# Minibinder mutants at the F33 loop of a tick lipocalin

F33 is the landmark of this site: an aromatic residue on a loop of the target, a lipocalin from the tick group Rhipicephalinae. Greasy I32 and acidic D31 come just before it, Q34 and A35 just after. Around this short stretch the surface is rich in positive charge, with K30, K37 and K40 nearby and R99 and K102 on another loop. The site therefore offers a binder greasy surface, exposed backbone and basic side chains, all close together.

Target sequence: MGSMGKYVFVFAILLVSPESLHFHGLKFSKDIFQALKIRKFVKTHNAIWTYSTTASFYVRCKVDVLMSINKTSILFRRKHYRDEQMHWAAQNIEGLFPRNQKDIMLTRPPGARFTGKETIVFAGVNYECAVIKVTPVVEGHRQYYDLRVLNASVTHRIDPRCLQKFEQLREHRRVIYGPTCQHILNIR

The binder is a 64-residue minibinder. Its helix 1 and helix 2 carry all the mutations below, apart from those at position 41, in the loop after helix 2.

Starting template: MSEFEKEFLRRLEEVRRASPDDLEDAIEDAARVLRLAKKYNGDKEEVRRMTRLYHKVVREALSQ

A model of the two together, with the target as the first chain:
Amino acid sequence: MGSMGKYVFVFAILLVSPESLHFHGLKFSKDIFQALKIRKFVKTHNAIWTYSTTASFYVRCKVDVLMSINKTSILFRRKHYRDEQMHWAAQNIEGLFPRNQKDIMLTRPPGARFTGKETIVFAGVNYECAVIKVTPVVEGHRQYYDLRVLNASVTHRIDPRCLQKFEQLREHRRVIYGPTCQHILNIR
Amino acid sequence: MSEFEKEFLRRLEEVRRASPDDLEDAIEDAARVLRLAKKYNGDKEEVRRMTRLYHKVVREALSQ
């Protein structure tokens, strides 16, 4: 069980060790205080890039741009290149925030049946990056993980803790962001 | 000041600044840190101070 000075004792009952119960030698990580809230991550006017993904399907330059948000829902626009011929796609996506599960949003085309669930499983400092588990409800589609990064961070410095957490997944990862991806923000 | 109280004060400032849409989540964040302090912080006087401050700040935020 990996910890960067962090104990997994938020999951603690299954992972209770003498260290988790010892305050004298216990090193508390700031991560134990953070209840992960996906709404807090997506409530931003920064474009949110998928920097890297474990998805097996082709995707490049995936970016989410906020349209509107309230306590229970978000509307955002997702753009990406869908194939090697640089055909792009954009979809408006509605996310719903269940009151009792703050780490997830249920996703769908606006007004349609839910097509997936996104779960925040890790967040960097000030929610500048996050590891998101994507669970499609479409039969035959496997879940995958995204490393998502705010535009301000992706053009400057990505919090190493998000990079490290993403590497710990031990899945095949692809970087799908590069500087030329910024051009997709100008495509209408 | 313990890491519990440092983090708690940070969360209380978020409560004070929260918009109506964010207030419930900000309160829950502060409450979580207080619960962890009650469970794991051996400095009982600090925990009592944190508890009093929590109720004061939350009451003020909810009365607006």

Structures and binding changes alike are computed, not measured: a structure prediction model scores the interface of each mutant, and that score is compared with the template's. The starting template has no reliably predicted placement on the target, so its contacts can't be read.

## R32G and N41P

The first mutant changes R32, in helix 2, to glycine and N41, in the loop that follows, to proline. It ranks lower than the template, which stays as it is. Neither protein has a placement firm enough to show contacts. One likely factor is that glycine loosens a helix and removes the whole arginine side chain, but the two mutations can't be separated.

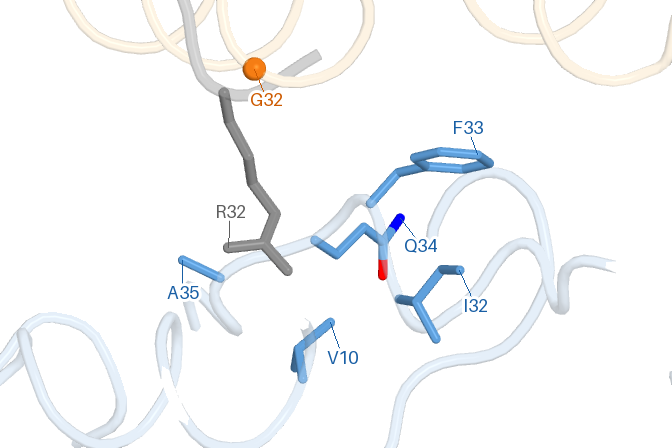
Close-up of R32G near the target's I32, F33, Q34 and A35, with the old side chain in gray, the new one in orange and the target's residues in blue. Each close-up shows one of several predicted models, with close polar atoms joined by dashes; the discussion ignores those that don't recur across predictions.

## D25L and E28L

Both mutations are in helix 2, and each replaces an acid with leucine. The pair is computed to be unfavorable, and the template is kept. The contacts can't explain this, as the pose is uncertain before and after. The chemical change is clear, though: two negative charges give way to greasy side chains, which may suit a target this rich in lysine and arginine less well.

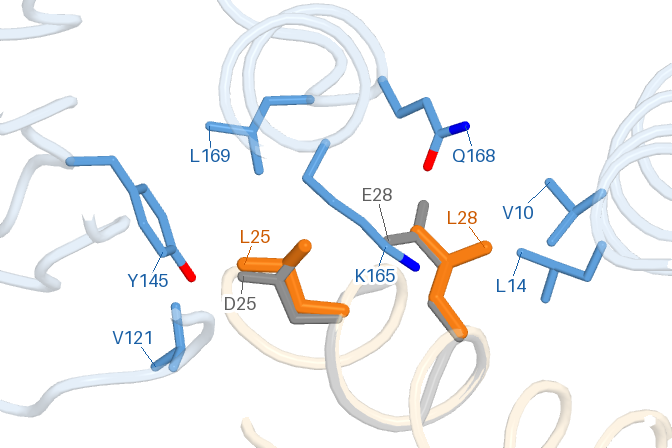
Close-up of D25L and E28L, with the old binder laid onto the new pose and target residues including L14, Y145 and K165.

## E28Y and K39V

Position 28 now goes from glutamate to tyrosine, and K39, further along helix 2, becomes valine. The mutant comes out ahead in the prediction and becomes the template. Y28 now has a readable place: it rests against the target's A35 and K102, and its side chain hydrogen-bonds to the backbone of K102. V39 has no lasting contact with the target. Tyrosine's mix of aromatic surface and a polar hydroxyl probably suits this spot, though K39V may also contribute.

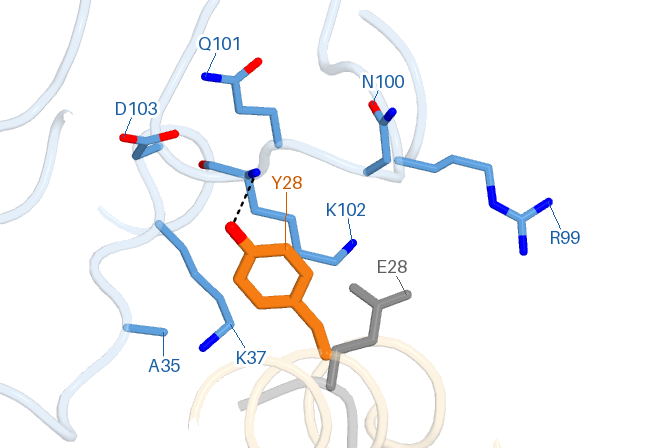
Close-up of E28Y beside target residues A35, K37, N100 and K102.

## E7R and R32Y

E7R reverses a charge in helix 1, and R32Y puts an aromatic residue in helix 2. This mutant is predicted to bind far more tightly, and it becomes the template. E7 already lies against the target's F33; R7 keeps that contact and adds a salt bridge with D31. R32 hydrogen-bonds to the backbone of I32 and F33 and touches A35. Y32 keeps a bond to the I32 backbone and spreads over P18, L21, F33, Q34 and A35. The binder also shifts, bringing E3 against F33. Opposite charges at position 7 and a broad aromatic surface at 32 are both plausible reasons, and nothing here separates them.

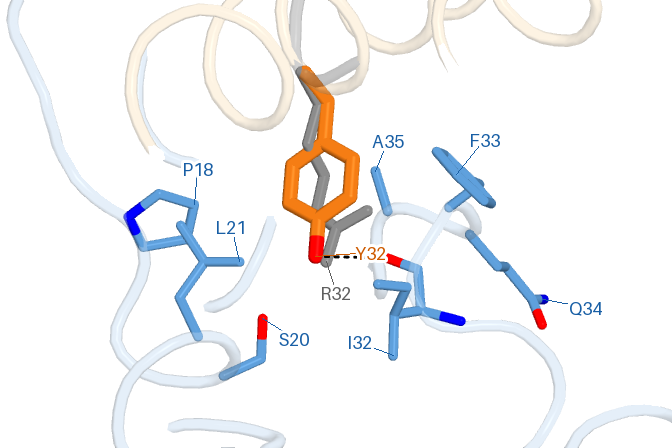
Close-up of R32Y, with the old binder laid onto the new pose and target residues including L21, I32, F33 and A35.

## E24D and R35K

Two conservative helix 2 mutations come next: E24D shortens an acid, and R35K swaps one basic residue for another. The mutant scores about level with the template, which is retained. D24 keeps the salt bridges that E24 makes with the target's R99 and K102 but loses contact with F9. R35 hydrogen-bonds to the backbone of I13 and V16, while K35 holds no lasting contact. Since the score hardly moves, those bonds may matter less than they appear to, or the shifted pose may make up for them.

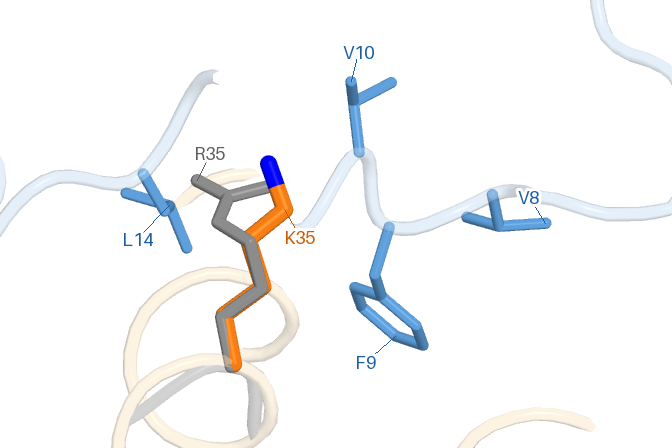
Close-up of R35K, with the old binder laid onto the new pose and target residues V8, F9, V10 and L14.

## Y28P and Y32F

Both helix 2 tyrosines change here, Y28 to proline and Y32 to phenylalanine. The mutant comes out far behind in the prediction, so the template stands. In the template, Y28 touches the target's I13, A35 and K102, and both tyrosines hydrogen-bond to target backbone. The mutant has no dependable pose. Proline tends to break a helix and phenylalanine lacks the hydroxyl, so either mutation could do harm.

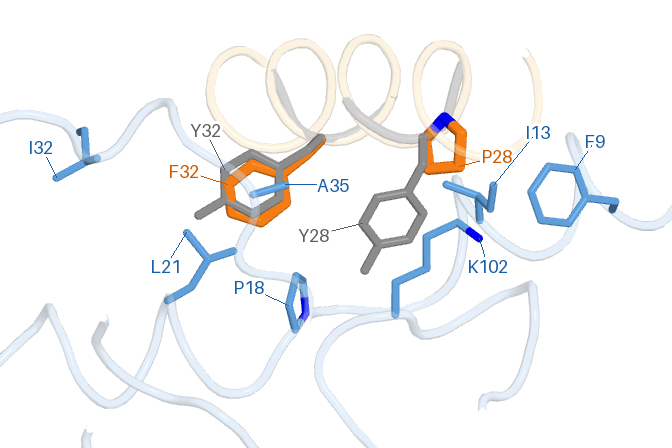
Close-up of Y32F and Y28P, with the mutant laid onto the earlier pose and target residues including I13, F33's neighbor I32, A35 and K102.

## E24D and R35I

E24D returns, this time with isoleucine at position 35. The mutant ranks lower, and the template is unchanged. I35 still touches the target's L14 and V16 but can't make the backbone hydrogen bonds of R35, and Y32 loses its bond to the I32 backbone. The same E24D paired with R35K is level with the template, so in this setting isoleucine scores worse than lysine. A positive charge at position 35 may be what helps, even though K35 shows no lasting contact.

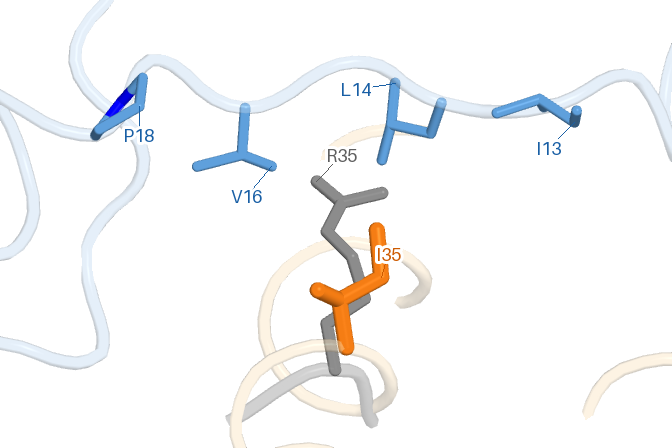
Close-up of R35I beside target residues I13, L14, V16 and P18.

## D25E and R35A

D25E lengthens an acid in helix 2, and R35A trims position 35 to a methyl group. Together they are computed to be highly unfavorable, and the template is kept. D25 lies against the target's K37 and K102 and forms a salt bridge with K102. The mutant's placement is too uncertain to show whether E25 keeps it. Alanine removes the charge and reach of R35, a likely cost, but the extra length at position 25 can't be ruled out.

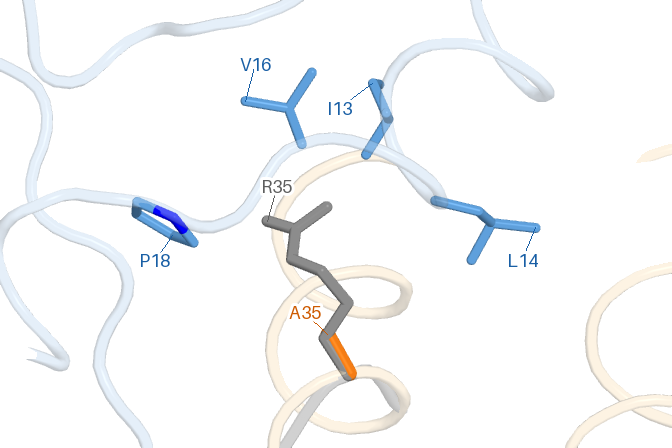
Close-up of R35A, with the mutant laid onto the earlier pose and target residues I13, L14, V16 and P18.

## Y28T and A31I

Y28 becomes threonine, and A31, one turn of helix 2 further on, becomes isoleucine. This mutant is predicted to bind much more weakly and isn't carried forward. Y28 covers the target's I13, A35 and K102, while A31 touches I13. Threonine has a hydroxyl but no aromatic ring, so the lost surface is a reasonable suspect. The larger side chain at 31 may also be hard to fit, and with no trustworthy pose the two can't be told apart.

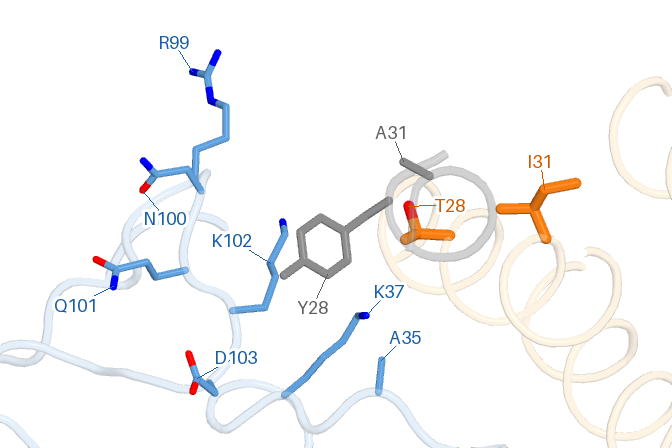
Close-up of Y28T and A31I near target residues A35, K37, N100 and K102.

## R7D and Y32F

In helix 1, R7 becomes aspartate; in helix 2, Y32 becomes phenylalanine. The result ranks far lower, and the template remains. R7 has a salt bridge with the target's D31, and an aspartate there would set like charges against each other. Y32F again removes a hydroxyl that bonds to the I32 backbone. Either change could contribute to the loss of a clear pose.

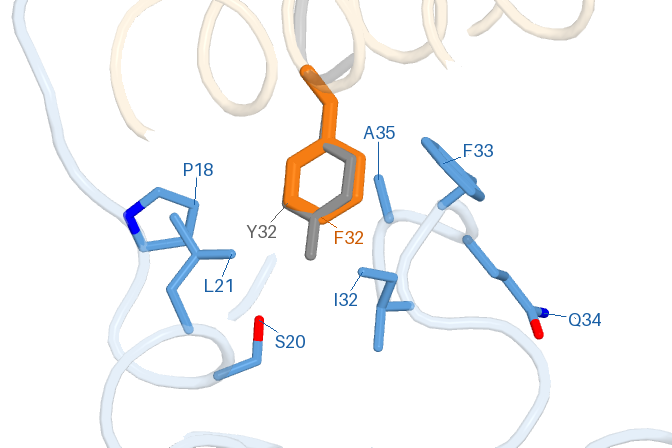
Close-up of Y32F, with the mutant laid onto the earlier pose and target residues including L21, I32, F33 and A35.

## E24R, L34I and K38R

All three mutations are in helix 2: E24 changes to arginine, L34 to isoleucine and K38 to arginine. The mutant falls far behind in the prediction, and the template holds. L34 and K38 only graze the target's L14, and their changes are mild. E24 forms salt bridges with R99 and K102, where an arginine would meet two like charges. That makes E24R the likeliest cause, though it isn't tested alone.

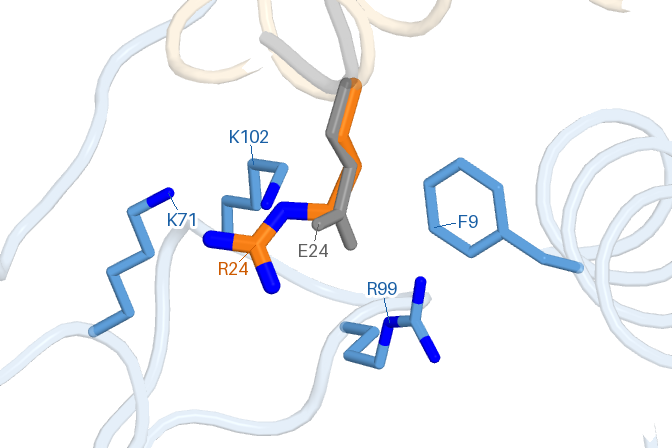
Close-up of E24R, with the mutant laid onto the earlier pose and target residues F9, K71, R99 and K102.

## R35K, L36N and N41H

R35K and L36N are neighbors in helix 2, and N41H is in the loop beyond. This mutant is computed to be favorable and becomes the template. L36 lies on the target's L21 and F33; N36 instead touches I32 and hydrogen-bonds to its backbone. K35 and H41 have no lasting contact. After a shift in pose, F4 reaches I32, and Y32 bonds to the D31 backbone. Asparagine's polar side chain, placed by open backbone, is the most visible gain, but the three mutations arrive together.

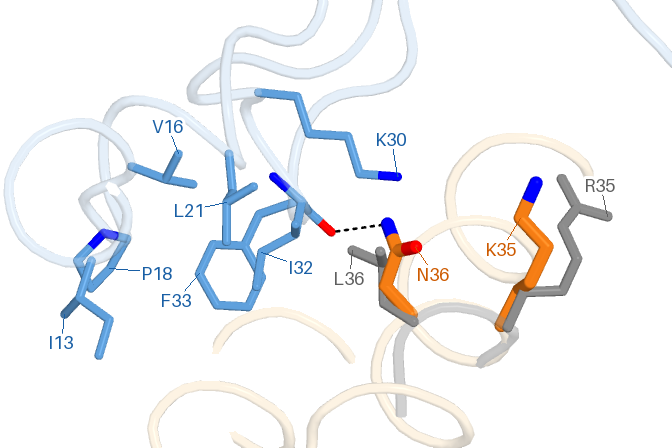
Close-up of R35K and L36N beside target residues including L21, K30, I32 and F33.

## Y28F and Y40V

Y28 loses only its hydroxyl, and Y40, near the end of helix 2, becomes valine. The mutant is predicted to bind far more weakly, leaving the template in place. Y28 hydrogen-bonds to the target's K102 backbone, which phenylalanine can't do. Y40 lies against I32, where valine offers less surface. Both losses are plausible causes, and the mutant has no clear pose to decide between them.

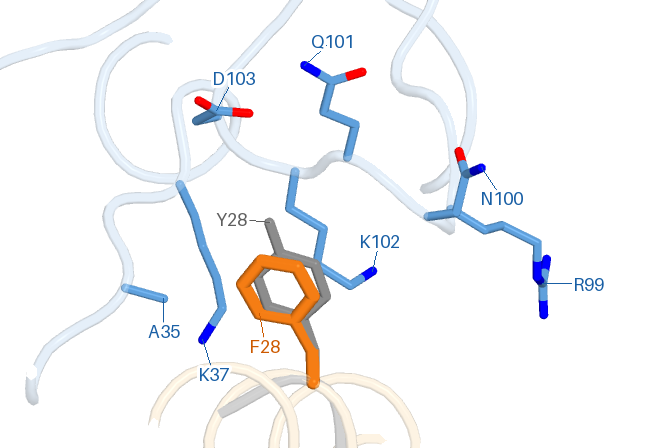
Close-up of Y28F, with the mutant laid onto the earlier pose and target residues including A35, K37 and K102.

## F4I and N36I

Isoleucine replaces F4 in helix 1 and N36 in helix 2. The mutant comes out behind, so the template is retained. I4 keeps the target's F33 but loses I32. I36 also reaches F33, at the price of N36's bond to the I32 backbone. E3 and Y32 lose contacts as well. Trading a polar side chain for a greasy one at 36 probably costs more than it gains, although F4I may share the blame.

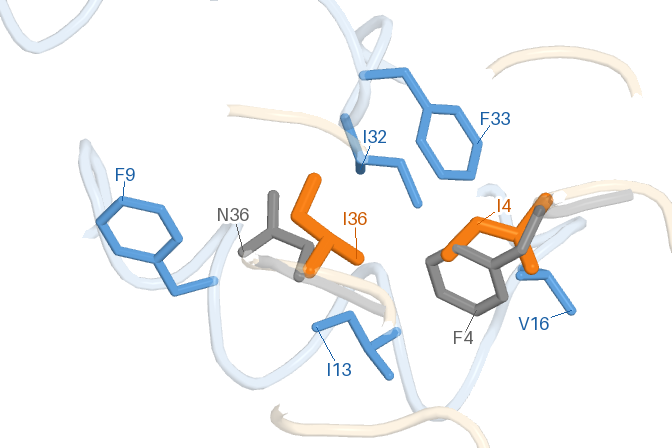
Close-up of N36I and F4I, with the old binder laid onto the new pose and target residues including I32 and F33.

## N36S and Y40D

N36 becomes serine and Y40 becomes aspartate, both in helix 2. This pair ranks lower, and the template doesn't change. S36 keeps both the contact with the target's I32 and the bond to its backbone. D40 merely grazes K30 and I32, where Y40 lies firmly on I32. The lost aromatic surface at 40 is therefore the more visible weakness, despite new contacts made by Y28 and Y32.

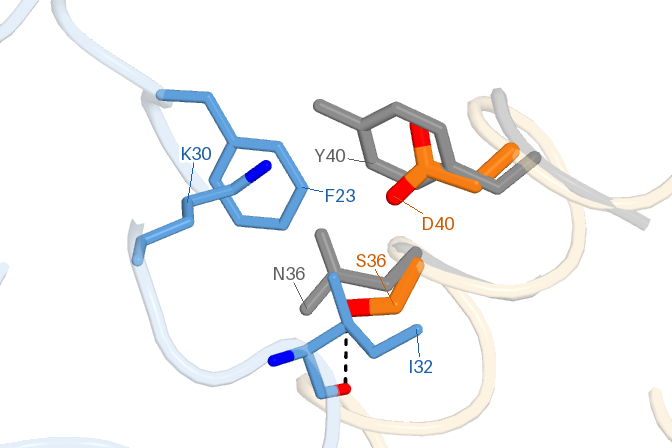
Close-up of Y40D and N36S, with the old binder laid onto the new pose and target residues F23, K30 and I32.

## R7E and Y32R

These mutations restore the starting design's residues at positions 7 and 32, but in the current template. The mutant is computed to be far less favorable and is set aside. R7 lies against the target's F33, and Y32 covers I32, F33, Q34 and A35 while bonding to the D31 backbone. Glutamate brings a negative charge near D31, and arginine gives up the aromatic ring. Either could cost the mutant its clear pose.

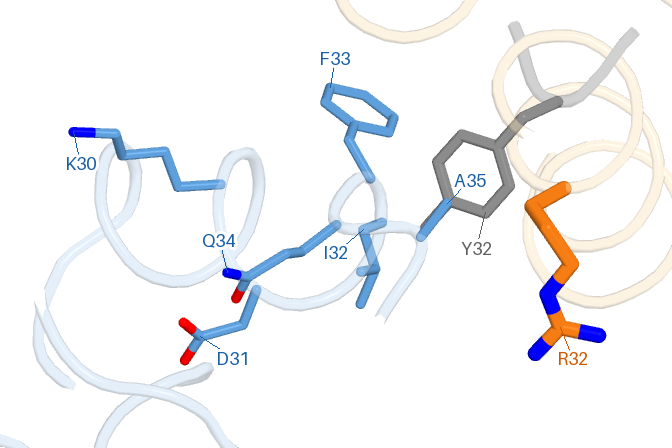
Close-up of Y32R near target residues D31, I32, F33 and A35.

## R7M and N36L

R7 becomes methionine in helix 1, and N36 becomes leucine in helix 2. The mutant lands far behind the template, which stays. M7 still touches the target's F33, and L36 now does too, but the bond to the I32 backbone is gone. E3 and F4 also lose contacts. Extra greasy contact with F33 evidently doesn't make up for the two polar side chains, though their separate shares are unknown.

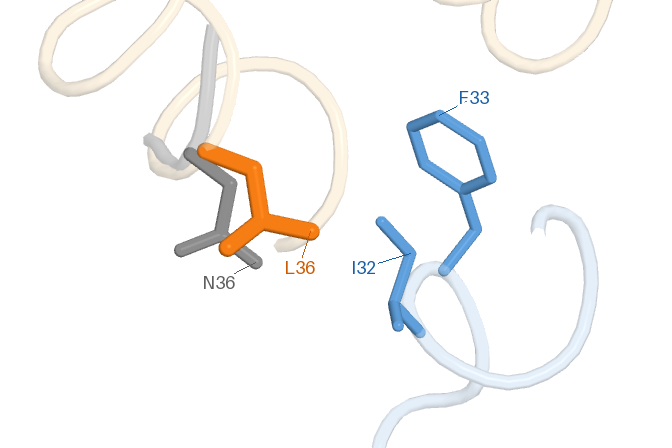
Close-up of N36L, with the old binder laid onto the new pose and target residues I32 and F33.

## V33A and N36Y

In helix 2, V33 shrinks to alanine and N36 grows to tyrosine. The mutant is predicted to bind more weakly, and the template is kept. A33 loses V33's contact with the target's F33. Y36 reaches L26, K30 and F33 and bonds to the K30 backbone, yet E3 and F4 lose their contacts. A bulky residue at 36 may disturb the fit of helix 1, but V33A could also contribute.

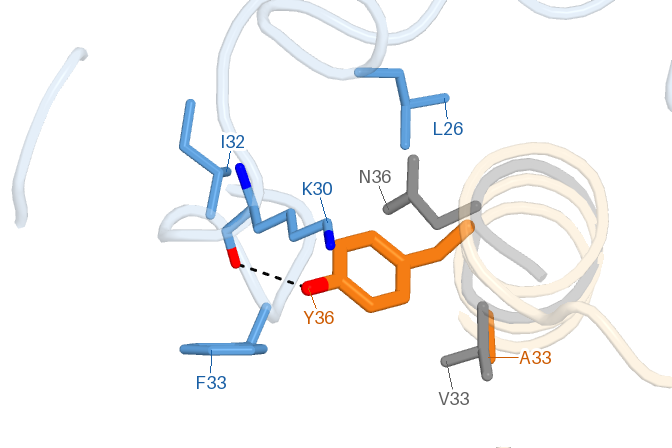
Close-up of N36Y and V33A, with the old binder laid onto the new pose and target residues L26, K30, I32 and F33.

## The best design overall

The best design is the mutant that introduces R35K, L36N and N41H, on top of E28Y, K39V, E7R and R32Y. It is predicted to bind far more tightly than the starting design, and its pose is confident.

Final sequence: MSEFEKRFLRRLEEVRRASPDDLEDAIYDAAYVLKNAKVYHGDKEEVRRMTRLYHKVVREALSQ

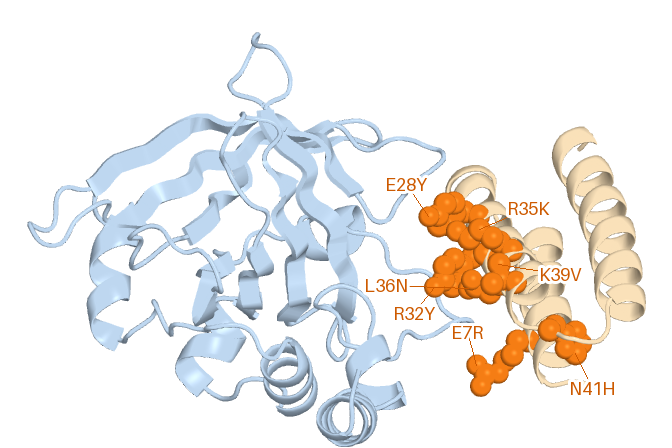
The whole final complex, with the target in pale blue, the binder in pale orange and the side chains that differ from the start as orange spheres.

## What this target wants from a binder

The predictions favor a binder that surrounds the target's F33 loop with greasy contact while bonding to the backbone beside it. In the final design, E3, F4, R7, Y32 and V33 all touch F33, and the side chain of R11 hydrogen-bonds to its backbone. F4, Y32, N36 and Y40 touch I32.

Positions 28 and 32 favor tyrosine, which supplies both a ring and a hydroxyl. Proline, threonine and phenylalanine at 28 all score far worse, as do phenylalanine and arginine at 32, though always with a second mutation. Position 36 favors a small polar residue that bonds to the I32 backbone. Isoleucine, leucine and tyrosine there all appear in weaker mutants; serine keeps the contacts, and its mutant's lower rank may come from Y40D.

Charge should complement the target. Acids at 24, 25 and 29 pair with R99, K102 and K37, and E24D looks tolerable. Position 7 favors arginine: acids there sit badly near D31, and methionine also fares poorly in its pairing. Position 35 seems to prefer a basic residue, for reasons the contacts don't show.

What to avoid is positive charge facing R99 and K102, negative charge beside D31, helix breakers in helix 2, and greasy replacements for polar side chains that reach the backbone. Most of these lessons rest on paired mutations, so single mutants would be the natural way to test them.